The target is a bacterial diguanylate cyclase: MEQSRRSGIPMTLLALDLDWFKSINDSLGHQAGDAALRGVADILRARIRRSDRAFRIGGEEFLTFLYGADAERGRQIAEDLRNAVASKPLVPGRPITVSIGVAAYSGDQNWEQWLNRCDQNLYGAKAAGRNAVVG

The starting antibody Fv, with its heavy chain (HC) and light chain (LC) each numbered sequentially: VH: QVQLKESGPGLVAPSQSLSITCTVSGFSVEFRSINWVRQPPEKGLEWLGMIDDEGFTYYNSALKSRLSITKDNSKSQVFLKMNSLQTDDTARYYCAMEFLAKVIKYWGQGTLVTVSA VL: NIMMTQSPSSLAVSAGEKVTMSCKSSQSLSNDFDDINYLAWYQQKPGQSPKLLIYWASTRKSGVPDRFTGSGSGTDFTLTINSVQTEDLAVYYCHQSLEGSTFGGGTKLEIK

The two are predicted to dock like this:
Amino acid sequence: MEQSRRSGIPMTLLALDLDWFKSINDSLGHQAGDAALRGVADILRARIRRSDRAFRIGGEEFLTFLYGADAERGRQIAEDLRNAVASKPLVPGRPITVSIGVAAYSGDQNWEQWLNRCDQNLYGAKAAGRNAVVG
Amino acid sequence: QVQLKESGPGLVAPSQSLSITCTVSGFSVEFRSINWVRQPPEKGLEWLGMIDDEGFTYYNSALKSRLSITKDNSKSQVFLKMNSLQTDDTARYYCAMEFLAKVIKYWGQGTLVTVSA
Amino acid sequence: NIMMTQSPSSLAVSAGEKVTMSCKSSQSLSNDFDDINYLAWYQQKPGQSPKLLIYWASTRKSGVPDRFTGSGSGTDFTLTINSVQTEDLAVYYCHQSLEGSTFGGGTKLEIK
Repeated sequence: MEQSRRSGIPMTLLALDLDWFKSINDSLGHQAGDAALRGVADILRARIRRSDRAFRIGGEEFLTFLYGADAERGRQIAEDLRNAVASKPLVPGRPITVSIGVAAYSGDQNWEQWLNRCDQNLYGAKAAGRNAVVG
Repeated sequence: QVQLKESGPGLVAPSQSLSITCTVSGFSVEFRSINWVRQPPEKGLEWLGMIDDEGFTYYNSALKSRLSITKDNSKSQVFLKMNSLQTDDTARYYCAMEFLAKVIKYWGQGTLVTVSA
Repeated sequence: NIMMTQSPSSLAVSAGEKVTMSCKSSQSLSNDFDDINYLAWYQQKPGQSPKLLIYWASTRKSGVPDRFTGSGSGTDFTLTINSVQTEDLAVYYCHQSLEGSTFGGGTKLEIK
């Protein structure tokens, strides 16, 4: 969590939230919701590098550390992830999308400020109509 | 900054209903979960329930039959209703907002509700 | 239903002493995707709202002094205050958020 500050290597944080996840469970059942989560997790793992780390931090939320990625690269990766999720049939008959907040580590006094900026950008993506990247 | 403020009735008679409003500023309730927690005098914290960003609710199973949580996104308000009050429902009632899903970070000051005949 | 048990229920120490308090859950507080434990510690000073100290078992919230340390994993968690200050007089609650939400019964810290 603290290594980027010590080495000067750029690091970017992504916060991902599956859009309308409870609606998927309610309309298509728990098994469909689990398939959506597994599908997003698989897409995420396939598109990040060995040095990157992904965490599932809530029922439908993921947090990803992109080691060595600046803001531009982080945004590109986030858009790639968003498109991959939107274009794959993770649940037959139900399009699945994610909203993503992006924050490159910059001027933050601590990890919490960095997380908070990323979280505010995730909120911005949801406010923009979901299925979007902000940051 | 995110701020939460509870507004409630203060004193309620037994068997009546409680209604408390949580007003959130600095952040929209449309995009974050809001939790309700109560604390009887000189006792511990008890989670009551929450409403998520999509409007779905979860409740403490022991209290579920008496609870209803709703929200009005346009006014940035969340509402707690609790039916069939008894004297042991006397408590300070807090609304609280999650940070990074299920980490409760922002708390209101709480509002005291006394249930007395 | 995850139950949370805190011990001791109260303790008293002199300023400058080290304090350790325990929180145990009835089941593991990690999920099968990552190694995060969904355990938080709250401080509630007399007459105040609860205040987040530590989340994810060991991550200190911004502005919380270094003397507060969270540790543990799975079902056993510890809050440590290395050198207690007089302003640390409070009740400390642990909280799980893996399934629903459950607070522990609290540990009351008094300063002699």

All structures and binding outcomes here are computed predictions, not laboratory measurements.

## Mutant 1

What does HC Phe31Glu/Glu54Trp with LC Asp34Leu do? HC Phe31 rests on target Tyr123, Lys126 and Ala127. HC Glu54 hydrogen-bonds to the target backbone at Trp20 and Phe21, as LC Asp34 does at Arg56.

Prediction: It binds more weakly, with no reliable pose. Losing an aromatic contact and the backbone-binding carboxylates together may be too much.

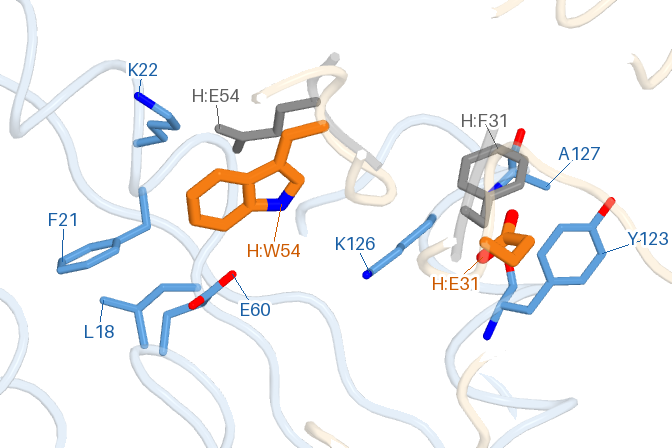
HC Glu54Trp/Phe31Glu, overlaid on the earlier pose near target Phe21 and Tyr123, with old side chains gray, new ones orange and target residues blue. The close-ups each come from a single predicted structure, whose polar contacts are dashed; the description keeps to bonds found in a majority of the models.

## Mutant 2

How does HC Phe56Arg with LC Thr59Glu/Ser62Ala fare? HC Phe56 lies against target Lys22 and Asp26, LC Thr59 grazes Trp111, and LC Ser62 hydrogen-bonds to Asn110 and Glu112.

Prediction: It comes out behind, and its placement is uncertain. Alanine lacks serine's hydroxyl and arginine might repel target Lys22, but both explanations are guesses.

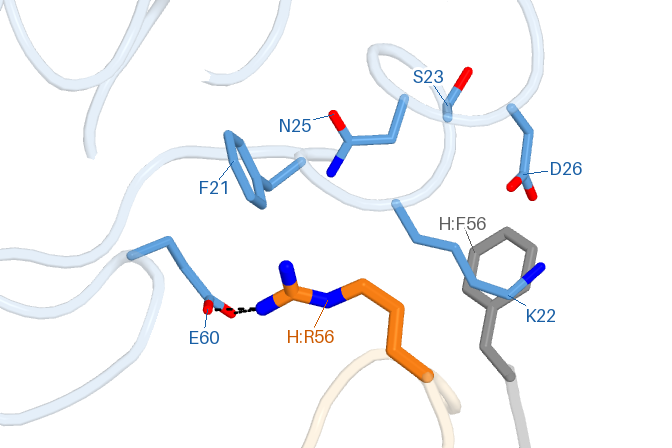
HC Phe56Arg near target Lys22 and Asp26.

## Mutant 3

What about HC Arg32Ile/Asp52Phe with LC Phe33Ile? HC Arg32 forms a salt bridge with target Asp119, and HC Asp52 brushes Lys22. LC Phe33 nestles among target Ala41, Arg45, Ala54, Phe55, Arg56 and Phe62.

Prediction: This is a poorer binder without a dependable pose. Isoleucine cannot form the salt bridge and may underfill the ring's pocket.

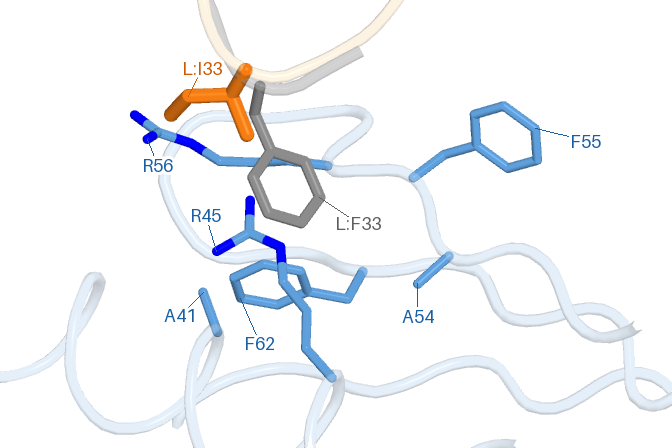
LC Phe33Ile, overlaid on the earlier pose among target Arg45, Phe55 and Phe62.

## Mutant 4

Does HC Ser28Asp/Phe31Tyr/Leu100Ile change anything? HC Ser28 and Phe31 both meet target Tyr123, while HC Leu100 touches Ile57 and Leu115.

Prediction: Binding is about the same. HC Tyr31 gains a backbone hydrogen bond to target Tyr123, perhaps offsetting losses as HC Asp28 disengages and HC Ile100 keeps only Leu115.

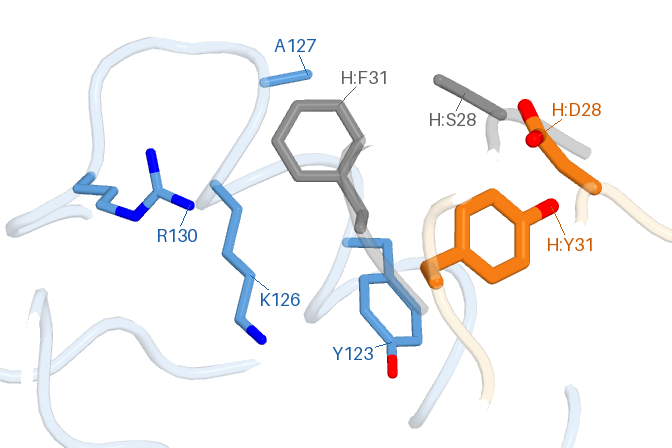
HC Phe31Tyr/Ser28Asp near target Tyr123 and Lys126.

## Mutant 5

What follows from HC Phe31Leu/Glu54Tyr with LC Asp34Tyr? These swaps replace the ring on target Tyr123 and the acids bonded to the Trp20 and Arg56 backbone.

Prediction: The effect is negative, and no convincing pose emerges. As in mutant 1, bulky residues may be poor substitutes for those acids.

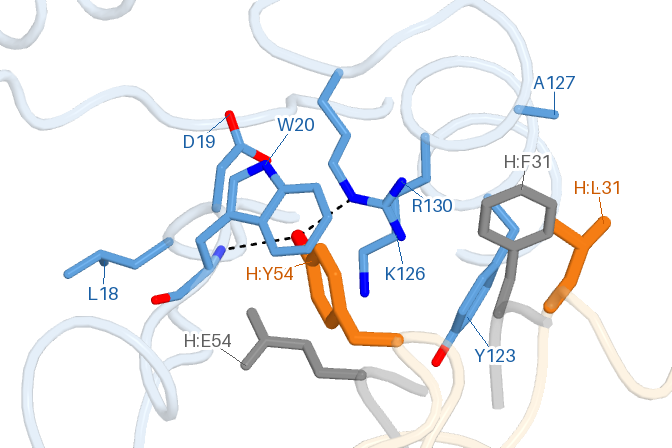
HC Glu54Tyr/Phe31Leu near target Trp20 and Tyr123.

## Mutant 6

How does HC Tyr58Phe/Ala101Gly with LC Tyr38Leu compare? HC Tyr58 has no stable contact, and HC Ala101 touches target Glu61. LC Tyr38 leans on target Ile57 and hydrogen-bonds to the Arg56 backbone.

Prediction: It binds much more tightly, and becomes the current lead. HC Phe58 meets target Lys22, and the HC Gly101 backbone hydrogen-bonds to Glu61. LC Leu38 only skims target Ile57 and Gly58. Smaller side chains may let the loops settle closer, though no single swap can take the credit.

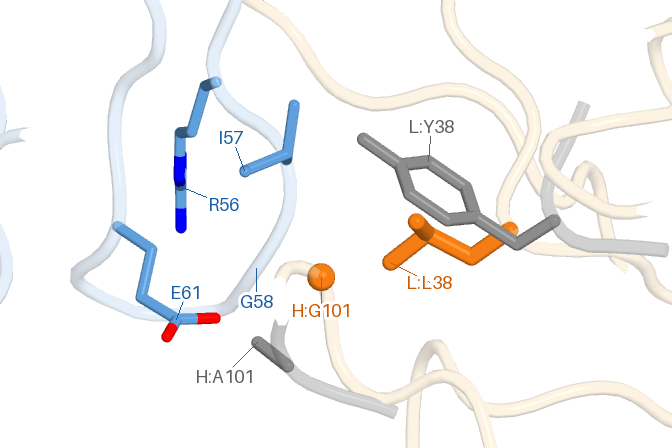
LC Tyr38Leu and HC Ala101Gly near target Ile57, Gly58 and Glu61.

## Mutant 7

What does HC Phe31Trp/Phe99Val/Gly101Ser do to the current lead? HC Phe31 covers target Tyr123, HC Phe99 spans Leu115, Asn116 and Asp119, and HC Gly101 bonds to Glu61.

Prediction: It binds more weakly. HC Trp31 keeps the old contacts, but HC Val99 and Ser101 lose theirs, making them the likelier causes.

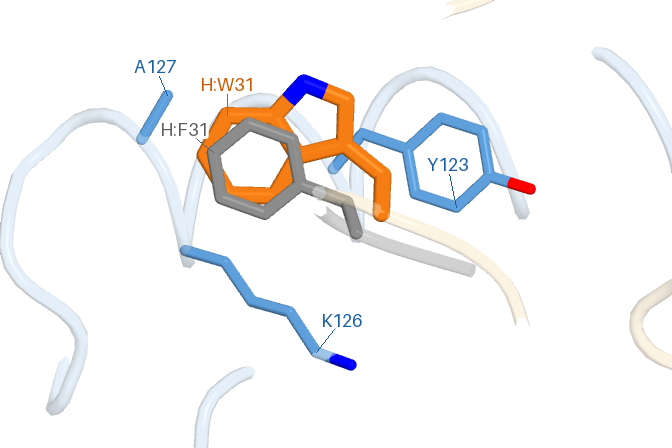
HC Phe31Trp beside target Tyr123, Lys126 and Ala127.

## Mutant 8

What happens with HC Phe31Met/Leu100Phe and LC Asp32Glu? HC Phe31 sits on target Tyr123, Lys126 and Ala127, and HC Leu100 on Ile57, Leu115 and Asp119. LC Asp32 has no steady partner.

Prediction: It ties with the current lead. HC Phe100 additionally reaches target Ala15, Glu61, Leu63 and Leu122, while HC Met31 trades Lys126 and Ala127 for Gln120. Gains and losses may cancel.

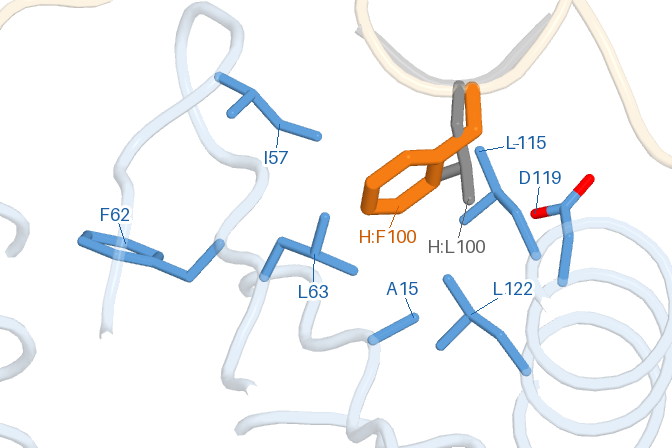
HC Leu100Phe among target Ala15, Ile57, Leu63 and Leu122.

## Mutant 9

Where does HC Glu98Thr/Phe99Lys with LC Ile36Leu land? HC Glu98 makes no lasting contact, HC Phe99 lies against target Leu115, Asn116 and Asp119, and LC Ile36 touches Phe55.

Prediction: It comes out ahead and becomes the current lead. HC Lys99 hydrogen-bonds to target Asn116 and forms a salt bridge with Asp119, while LC Leu36 adds Ile57. An amine plausibly suits this acidic patch better than a ring. HC Thr98 makes no contact, but removing a nearby negative charge could also help.

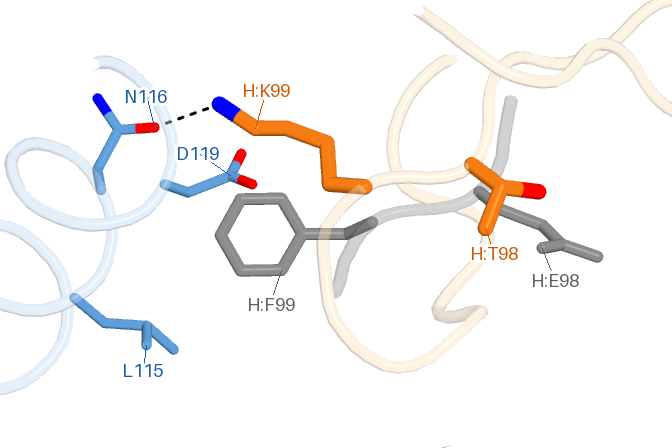
HC Phe99Lys/Glu98Thr near target Asn116 and Asp119.

## Mutant 10

How about HC Arg32Tyr/Lys102Glu/Lys105Arg? HC Arg32 pairs with target Asp119 and touches Tyr123. HC Lys102 grazes target Glu61, and HC Lys105 grazes Glu112 and Asn116.

Prediction: It is a poorer binder, although HC Arg105 forms a salt bridge with target Glu112. HC Tyr32 offers Asp119 a hydrogen bond without the charge, and HC Glu102 puts an acid near an acidic surface. Lost charge complementarity is a likely cause.

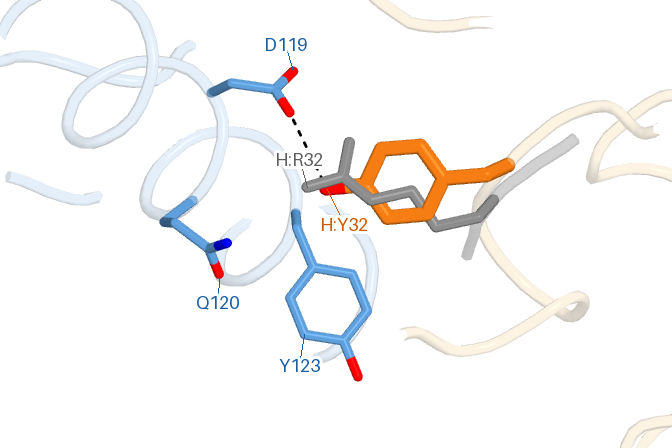
HC Arg32Tyr beside target Asp119 and Tyr123.

## Mutant 11

What comes of HC Phe31Tyr with LC Ser30Thr/Asn31Asp? HC Phe31 rests on the target's Tyr123 patch, LC Ser30 has no regular contact, and LC Asn31 hydrogen-bonds to the Arg56 backbone.

Prediction: The effect is neutral. HC Tyr31 preserves the packing, and LC Asp31 replaces the hydrogen bond with a salt bridge to target Arg56, apparently an even trade.

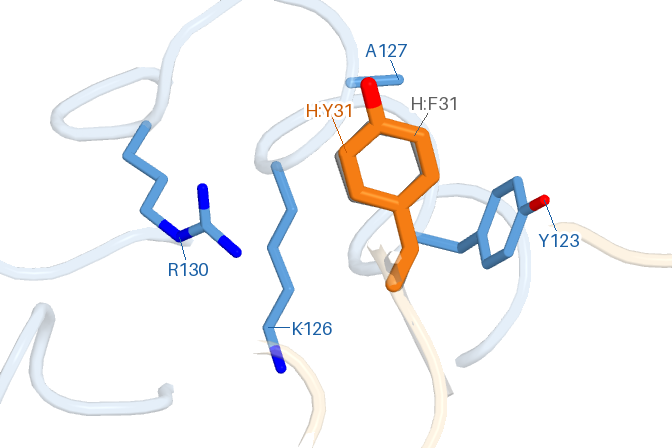
HC Phe31Tyr beside target Tyr123, Lys126 and Ala127.

## Mutant 12

What does HC Phe27His/Phe31Leu/Leu100Ala bring? HC Phe27 brushes target Tyr123, HC Phe31 covers it, and HC Leu100 contacts Ala15, Ile57 and Asp119.

Prediction: Binding is weaker. HC His27 disengages, HC Leu31 has just a backbone hydrogen bond to target Tyr123, and HC Ala100 retains only Asp119. The smaller side chains probably leave gaps.

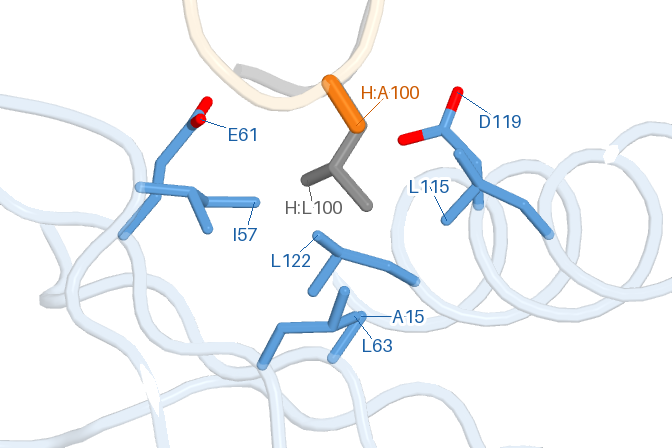
HC Leu100Ala near target Ala15, Ile57 and Asp119.

## Mutant 13

How does HC Phe31Tyr/Glu54Trp with LC Ser62His do? HC Phe31 sits on target Tyr123, and LC Ser62 bonds to Asn110 and Glu112. HC Glu54, though close to acidic target Asp19, bonds to the Trp20 backbone and pairs with Arg130.

Prediction: It falls behind the current lead. HC Tyr31 and LC His62 keep their predecessors' contacts. HC Trp54 lies against target Asp19, Trp20 and Arg130 without the hydrogen bond or salt bridge, so it is the main suspect.

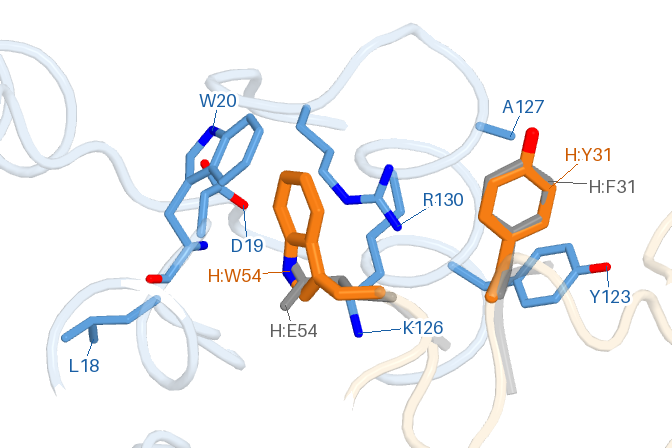
HC Glu54Trp/Phe31Tyr near target Trp20, Tyr123 and Arg130.

## Mutant 14

And HC Phe31Tyr/Lys102Ile with LC Asn31Asp? HC Phe31 contacts target Tyr123, HC Lys102 skims Glu61, and LC Asn31 bonds to the Arg56 backbone.

Prediction: The effect is negative. HC Tyr31 and LC Asp31 behave much as in the neutral mutant 11, which points toward HC Ile102. It touches target Gly58, but the lost lysine charge may matter more.

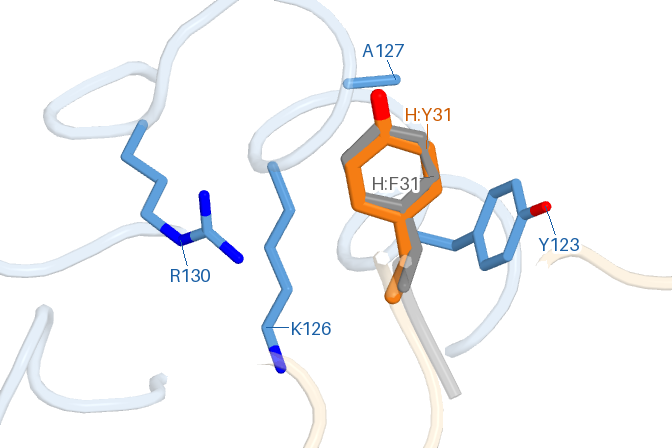
HC Phe31Tyr near target Tyr123 and Lys126.

## Mutant 15

What is the effect of HC Leu100Arg/Lys105His with LC Leu38Phe? HC Leu100 meets target Ala15, Ile57 and Asp119, HC Lys105 grazes Glu112 and Asn116, and LC Leu38 touches Ile57.

Prediction: Binding is essentially unchanged. HC Arg100 forms salt bridges with target Asp17 and Asp119 and bonds to the Leu16 and Phe62 backbone. LC Phe38 adds target Gly58, while HC His105 disengages. HC Arg32 loses its Asp119 bridge and HC Asp53 its Arg130 bridge, possibly cancelling the gains.

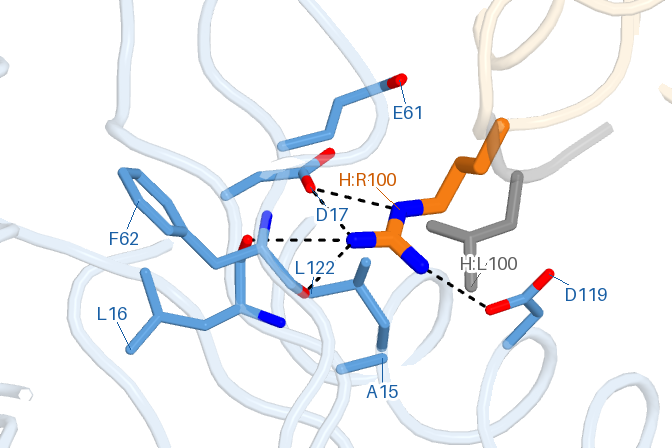
HC Leu100Arg among target Asp17, Phe62 and Asp119.

## Mutant 16

How does HC Glu54Gln with LC Leu36Phe/Leu38Ile turn out? HC Glu54 engages target Trp20 and Arg130. Both LC leucines touch target Ile57, and LC Leu36 also meets Phe55.

Prediction: It binds more weakly. The new LC residues keep those contacts, with LC Phe36 adding target Met1. HC Gln54 holds the Trp20 hydrogen bond but loses the Arg130 salt bridge, suggesting that the charge matters.

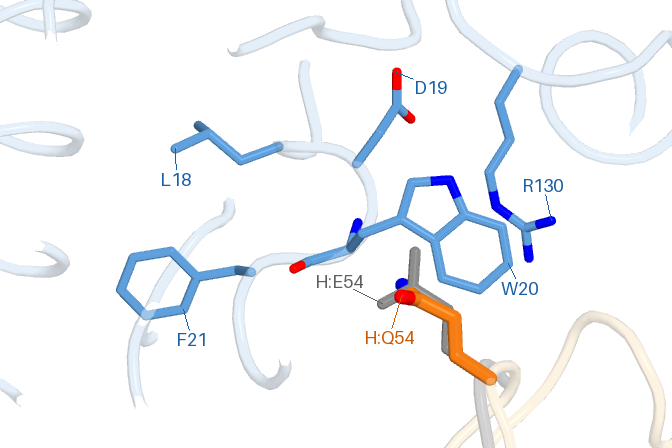
HC Glu54Gln near target Trp20 and Arg130.

## What this target wants

The best design is mutant 9, which carries HC Tyr58Phe/Glu98Thr/Phe99Lys/Ala101Gly and LC Ile36Leu/Tyr38Leu. It has a confidently modelled interface and is predicted to bind much more tightly than the start.

Its sequence: VH: QVQLKESGPGLVAPSQSLSITCTVSGFSVEFRSINWVRQPPEKGLEWLGMIDDEGFTFYNSALKSRLSITKDNSKSQVFLKMNSLQTDDTARYYCAMTKLGKVIKYWGQGTLVTVSA VL: NIMMTQSPSSLAVSAGEKVTMSCKSSQSLSNDFDDLNLLAWYQQKPGQSPKLLIYWASTRKSGVPDRFTGSGSGTDFTLTINSVQTEDLAVYYCHQSLEGSTFGGGTKLEIK

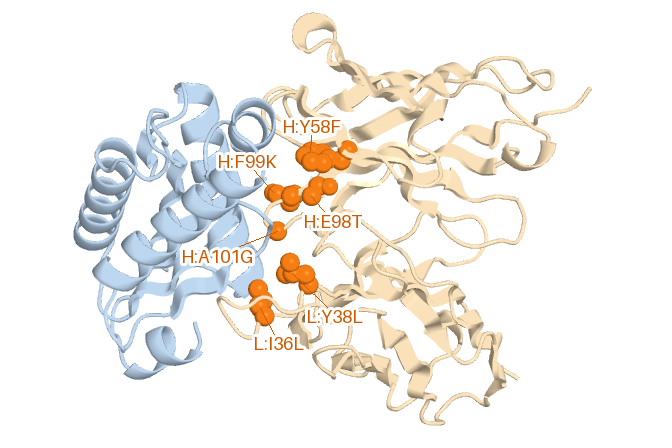
The final complex, with the target pale blue, the antibody pale orange and the changed side chains as orange spheres.

Swaps always came in groups, so each position's role is inferred. The predictions favor matched charges: HC Arg32 and Lys99 against target Asp119, HC Lys102 near Glu61, and acidic HC Asp53 and Glu54 toward Lys126 and Arg130. They also favor glycine at HC 101, whose backbone bonds to target Glu61, and polar LC Asp34 and Ser62 for hydrogen bonds to Arg56 and Asn110.

For packing, they favor phenylalanine or tyrosine at HC 31 on target Tyr123, and phenylalanines at HC 56 and 58 on Lys22. Around target Phe55 and Ile57, they favor LC Phe33 in its pocket with leucines at LC 36 and 38. HC 100 appears to accept varied side chains of leucine's size or larger, although extra contacts there bring no net predicted gain.

The predictions argue against removing the charge at HC 32, 54 or 102, cutting HC 99 or 100 down to a small residue, and putting bulky side chains in place of the backbone-binding acids.